Biochemist: The target is an OsmC family protein from Croceimicrobium.

Target sequence: MGTISKVRYQGALRNDLEHLASGQIMQTDAPLDNNGLGQAFSPTDLLATSLASCALTVMGIRARQEGFDLEDCQATVDKVMASEPRRVAAVQVRIQLKANCSEKMQRILEGIGRNCPVAKSLDPQLEQSFVFEWRD

Starting minibinder: GELERHMRAFQQNFQDFGYFLSYSAVRLREAGDNLPEFMRNFMKIFRELMEDFQRLLDSFLRYLQ

Structure prediction before any mutation:
Amino acid sequence: MGTISKVRYQGALRNDLEHLASGQIMQTDAPLDNNGLGQAFSPTDLLATSLASCALTVMGIRARQEGFDLEDCQATVDKVMASEPRRVAAVQVRIQLKANCSEKMQRILEGIGRNCPVAKSLDPQLEQSFVFEWRD
Amino acid sequence: GELERHMRAFQQNFQDFGYFLSYSAVRLREAGDNLPEFMRNFMKIFRELMEDFQRLLDSFLRYLQ
């Protein structure tokens, strides 16, 4: 157990998030529909986007164990907000990547991504949707 | 050692079955009129995973001899 980050409120609903081990800093802003300027990821944007990032990471780990890597791989993330209480109701992750492995491995990688640590950590009421597009 | 290598291979094969079955459950719900094609594709990949298991079992039994 250890401290991984430091968050500093900088005013005007902006935060600096420092990853302590690396020293890298990123910024969050409130979204336009919640008193922000929409000029950086909102906290819930980060939560939603972390689902895609986690899925790609665990898929990549398995690919490298098999002697290849994910190729031309990218994802888009859609976030749906609910009200009362304000929360993330759904996240859709669309993953596009080159079909550089067998059909069997593709199905395994999809399962790995859908079951990544972030996916397992999110509230069960948050609807998760993954779409995989394997390109020739 | 060698025993640990065999055990890790079995563990990964079982995990791969789990991942495949998890994906397949989602696709079964969405199959609709495509159920015959879904079943053919499912059985193809399921058989491939079973063949992987058989190869691991054969390798392990040879190690024990």

Structural biologist: All structures and binding outcomes here are computed, not measured.

Biochemist: Should I45Y, in the binder's second helix, go into affinity maturation?

Structural biologist: The starting design has no reliable pose, so I45 has no known partners. But no, the mutation is predicted to undermine binding. The variant's placement is also uncertain, so contacts offer no explanation.

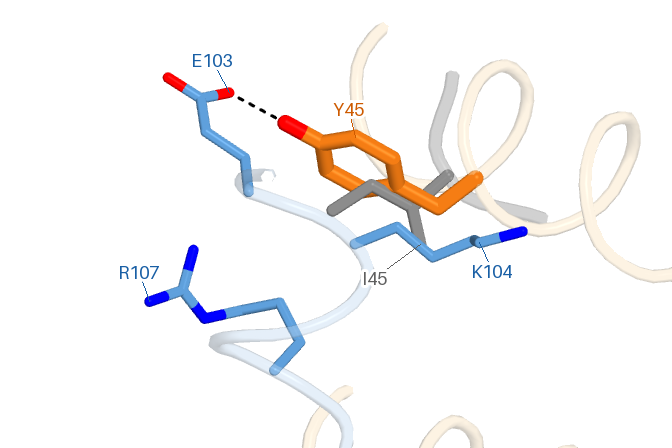
I45Y near target E103, K104 and R107, with the old side chain gray, the new one orange and target residues blue. Throughout, dashed lines are the polar contacts of just the one model drawn; the text follows the consensus of the predictions, so the two can differ.

Biochemist: Before I order D16N, in helix 1, does it hurt binding?

Structural biologist: D16's partners are likewise unresolved. Yes, predicted binding suffers, though without a trustworthy pose I can't say why.

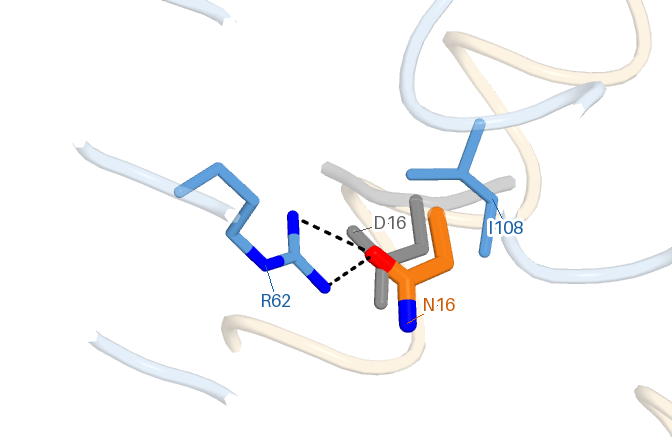
D16N beside target R62 and I108.

Biochemist: Evaluate D16N together with D52K in helix 2: better, worse or equivalent?

Structural biologist: Neither aspartate has assignable contacts, and the variant is a worse binder in the model. It has no dependable pose to explain that, and the starting design remains the incumbent.

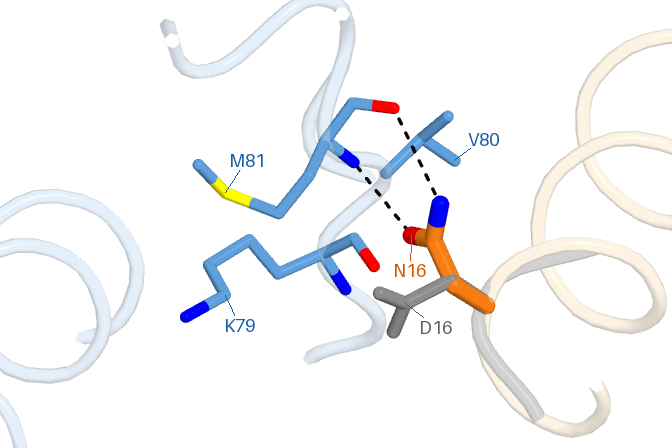
D16N with target K79, V80 and M81, the old binder superimposed on the new pose.

Biochemist: What does L49F, in helix 2, do to the interaction?

Structural biologist: L49's contacts are unknown. The mutation is predicted to tighten the interaction, and this variant becomes the incumbent. A credible pose emerges, with F49 against target K104 and I108. The larger ring probably covers the isoleucine and the lysine's hydrocarbon stem more fully than leucine can.

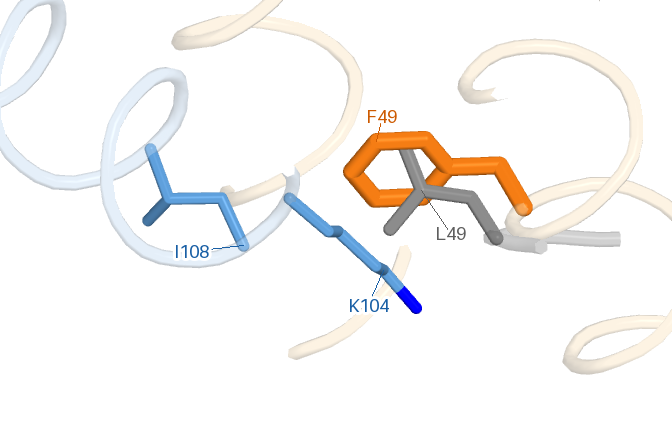
L49F with target K104 and I108.

Biochemist: E48, in helix 2, grazes target K104. Does E48Y make a better or a worse binder?

Structural biologist: A worse one, by prediction, even though Y48 rests against that lysine. The added packing may not repay the loss of a negative charge near a positive one.

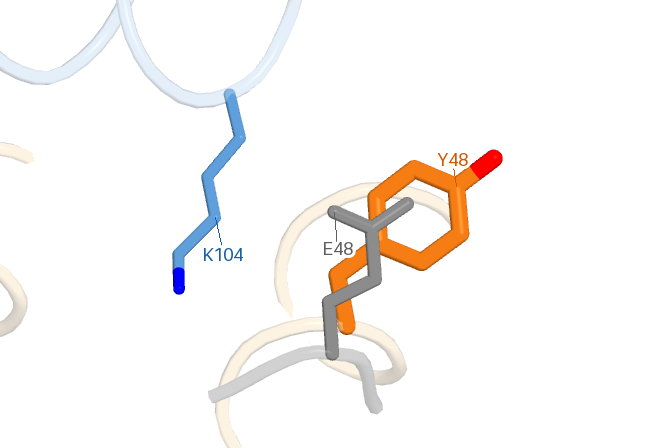
E48Y beside target K104.

Biochemist: D16 forms a salt bridge with target R62 and lies against target I108. Sort D16F: stronger, weaker or no change?

Structural biologist: Far weaker in the model, and the binder can no longer be placed reliably. Phenylalanine cannot pair with arginine's charge, and its bulk may fit poorly.

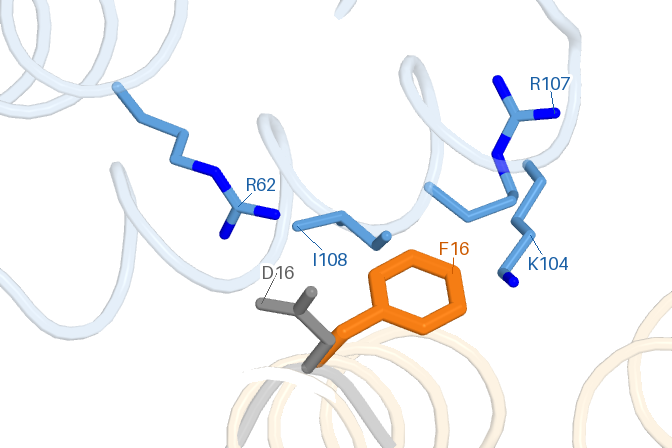
D16F overlaid on the earlier pose, with target R62, K104, R107 and I108.

Biochemist: Q11 in helix 1 and N41 in helix 2 make no lasting target contact. Should Q11R with N41R go into affinity maturation?

Structural biologist: Yes, the pair is predicted to boost binding, and both join L49F in the incumbent. R11 still has no steady partner, while R41 forms a salt bridge with target E103. That bridge plausibly helps, but neither mutation is tested alone.

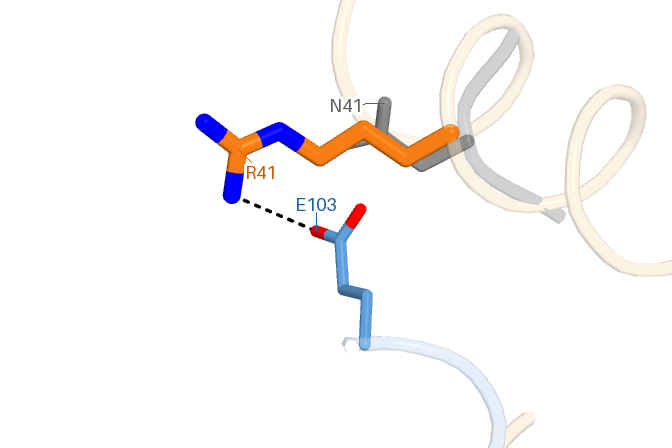
N41R with target E103.

Biochemist: D16 meets target R62 and I108, while S22, also in helix 1, brushes target R114 and N115. Before I order D16I with S22Q, does the pair hurt?

Structural biologist: Yes, predicted binding suffers badly, and the pose becomes uncertain. S22Q may contribute, but asparagine, phenylalanine and isoleucine at 16 all remove the charge and all appear in poorer variants, suggesting that the carboxylate matters.

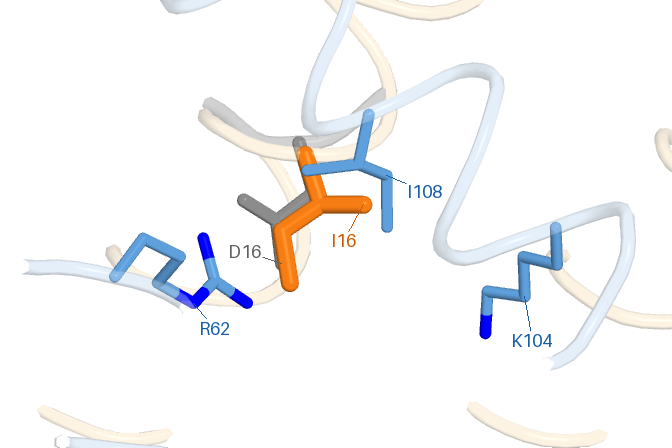
D16I overlaid on the earlier pose, with target R62, K104 and I108.

Biochemist: R27, in helix 1, bridges to target E110 but sits near the positive target R107. Evaluate R27Q.

Structural biologist: A worse binder, as computed. Q27 only skims those residues. Binder Y19 also loses its packing against target I108, and binder Y23 its hydrogen bond to the backbone of target F130. The bridge apparently outweighs the repulsion and may help seat the helix.

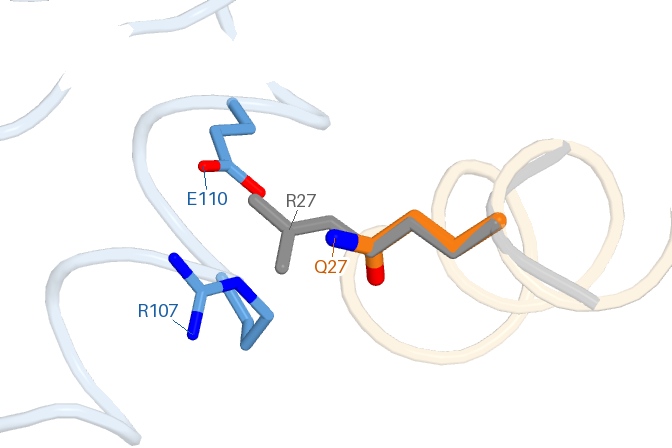
R27Q beside target R107 and E110.

Biochemist: Y19, in helix 1, covers target I108, G111 and I112, and R41 pairs with target E103. Say what Y19R with R41D does.

Structural biologist: Nothing notable; the predicted interaction holds, and the incumbent stays. R19 lies against target G111, I112 and N115, near the like charge of target R62. D41 has no stable contact and binder R27 loses its bridge, while binder E48 gains packing against target K104. Gains and losses may cancel, with arginine's long stem partly replacing the ring.

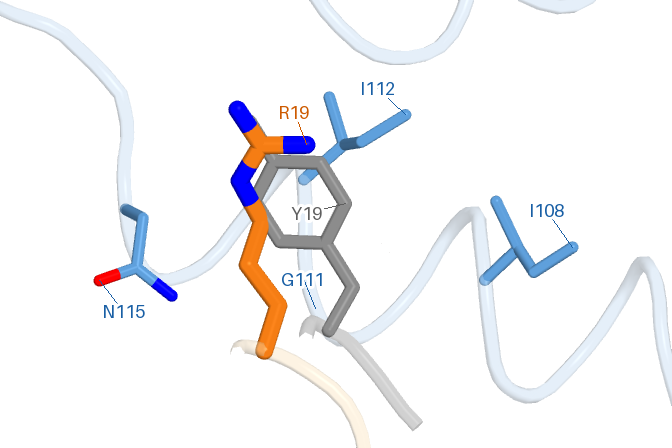
Y19R with target I108, G111, I112 and N115.

Biochemist: K44, in helix 2, only just reaches target E103. Would K44R make the binder better or worse?

Structural biologist: Neither; it stays comparable in the model and isn't kept. R44 does form a salt bridge with target E103, but binder R41 already pairs with that glutamate in the incumbent, so another partner may add little.

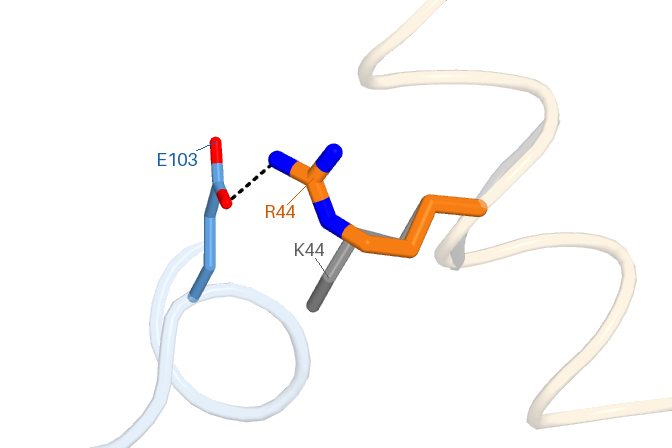
K44R beside target E103.

Biochemist: I45 rests against target E103 and K104, and D52 forms a salt bridge with that lysine. Is I45S with D52F stronger, weaker or unchanged?

Structural biologist: Much weaker, by prediction, with no convincing pose. Serine offers little nonpolar surface and phenylalanine no charge, so both could loosen the hold on target K104. Their shares can't be separated.

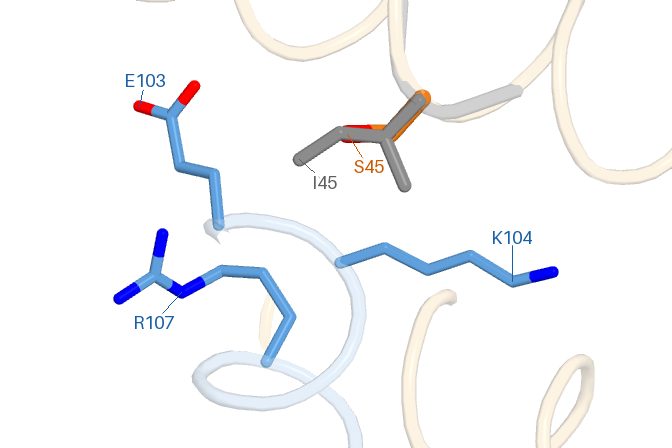
I45S overlaid on the earlier pose, with target E103, K104 and R107.

Biochemist: Q12, in helix 1, leans on target R62. Should Q12L go into affinity maturation?

Structural biologist: It's optional; predicted binding is about the same, and the incumbent keeps glutamine. L12 makes no persistent contact, which suggests the original one contributes little.

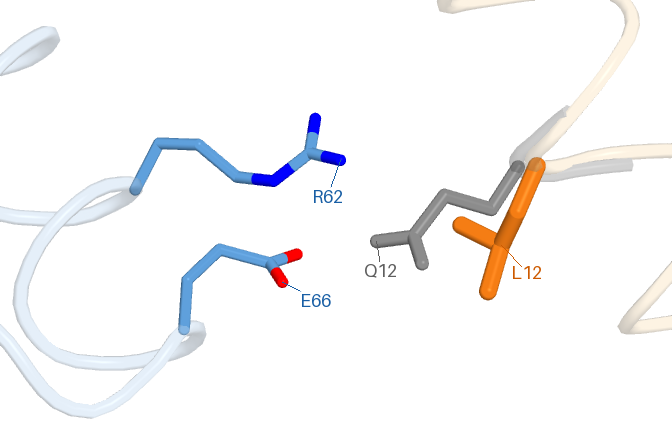
Q12L with target R62 and E66.

Biochemist: D52 pairs with target K104. Before D52V goes on the order sheet, does it hurt?

Structural biologist: Yes, modelled binding suffers severely, and no reliable pose remains. This mutation stands alone, so it points to the salt bridge as important, consistent with the poorer variants carrying lysine or phenylalanine here.

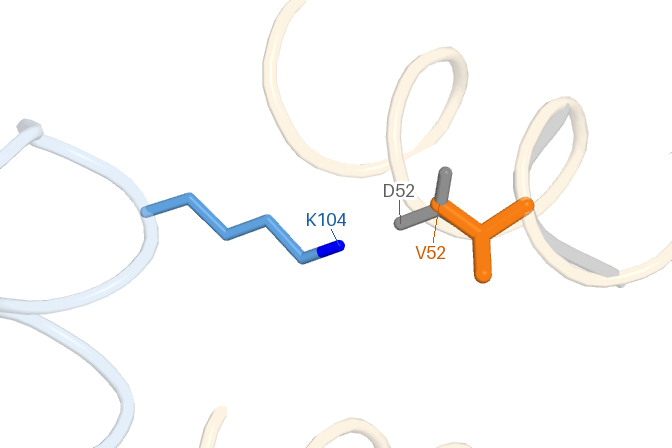
D52V overlaid on the earlier pose, with target K104.

Biochemist: R41 bridges to target E103, and I45 sits against target E103 and K104. Evaluate R41Q with I45D.

Structural biologist: A far worse binder in the prediction, with its placement unresolved. Losing R41 is tolerated alongside Y19R, so I suspect the aspartate, which puts a negative charge near target E103 in place of nonpolar packing. This pair can't establish that.

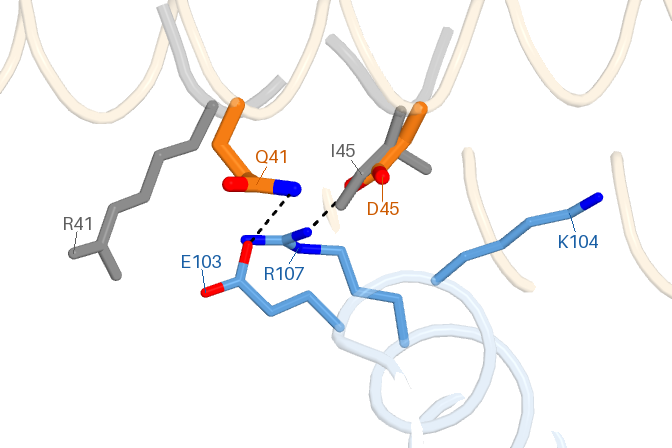
I45D and R41Q with target E103, K104 and R107.

Biochemist: Y23, in helix 1, contacts target E110, R114 and F132 and hydrogen-bonds to the backbone of target F130. What does Y23A do to the interaction?

Structural biologist: It is predicted to tighten it, and the mutation is kept. A23 tucks against target R107, and binder V26 gains packing against target R114. Despite its contacts, the tyrosine may prop the helix away from the target, whereas alanine could let it settle closer.

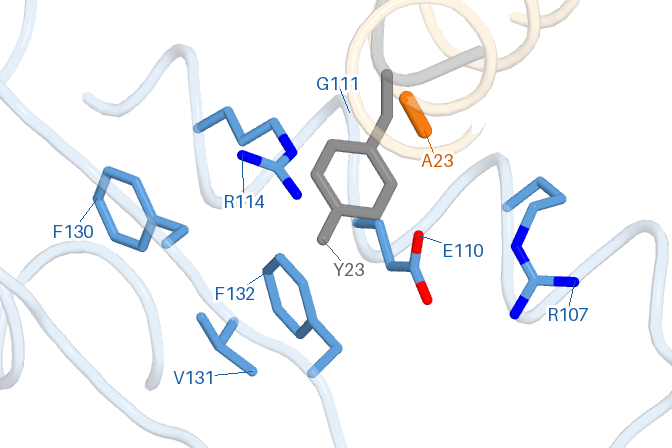
Y23A with target R107, E110, G111, R114, F130, V131 and F132.

Biochemist: Which design is best overall?

Structural biologist: The one carrying Q11R, Y23A, N41R and L49F. It is predicted to bind far better than the start, with a confidently modelled interface.

Final sequence: GELERHMRAFRQNFQDFGYFLSASAVRLREAGDNLPEFMRRFMKIFREFMEDFQRLLDSFLRYLQ

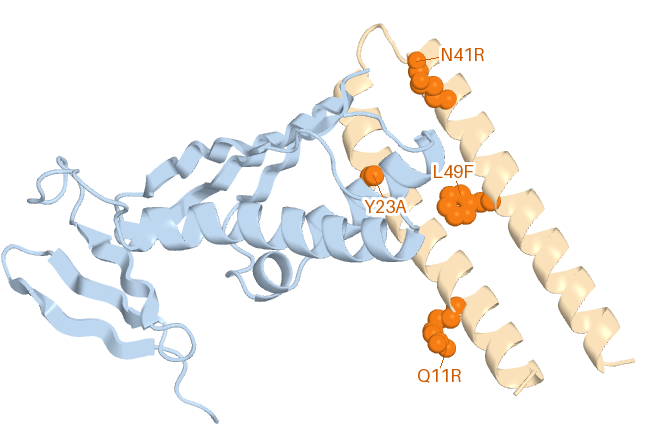
The final complex, with the target pale blue, the binder pale orange and side chains that differ from the start as orange spheres.

Biochemist: What does this target want from a binder?

Structural biologist: The predictions favor nonpolar packing along the target helix that runs through E103 to N115, flanked by complementary charges. On binder helix 2, that means an aromatic F49 against target K104 and I108, and an aliphatic I45 against target E103 and K104. On helix 1, Y19 covers target I108, G111 and I112, though arginine is tolerated there alongside R41D. F20 and a small residue at 23 meet target R107, and V26 meets target R114.

For charge, they favor aspartates at binder positions 16 and 52, facing target R62 and K104 respectively, and arginine at 27, facing target E110. Arginine at 41 suits target E103 but looks less essential.

They argue against removing either aspartate, neutralizing R27, or putting tyrosine at 45 or 48, and probably against small polar residues at 45. Extra contact alone is no guide: a new salt bridge at 44 makes little predicted difference, while trimming the ring at 23 helps.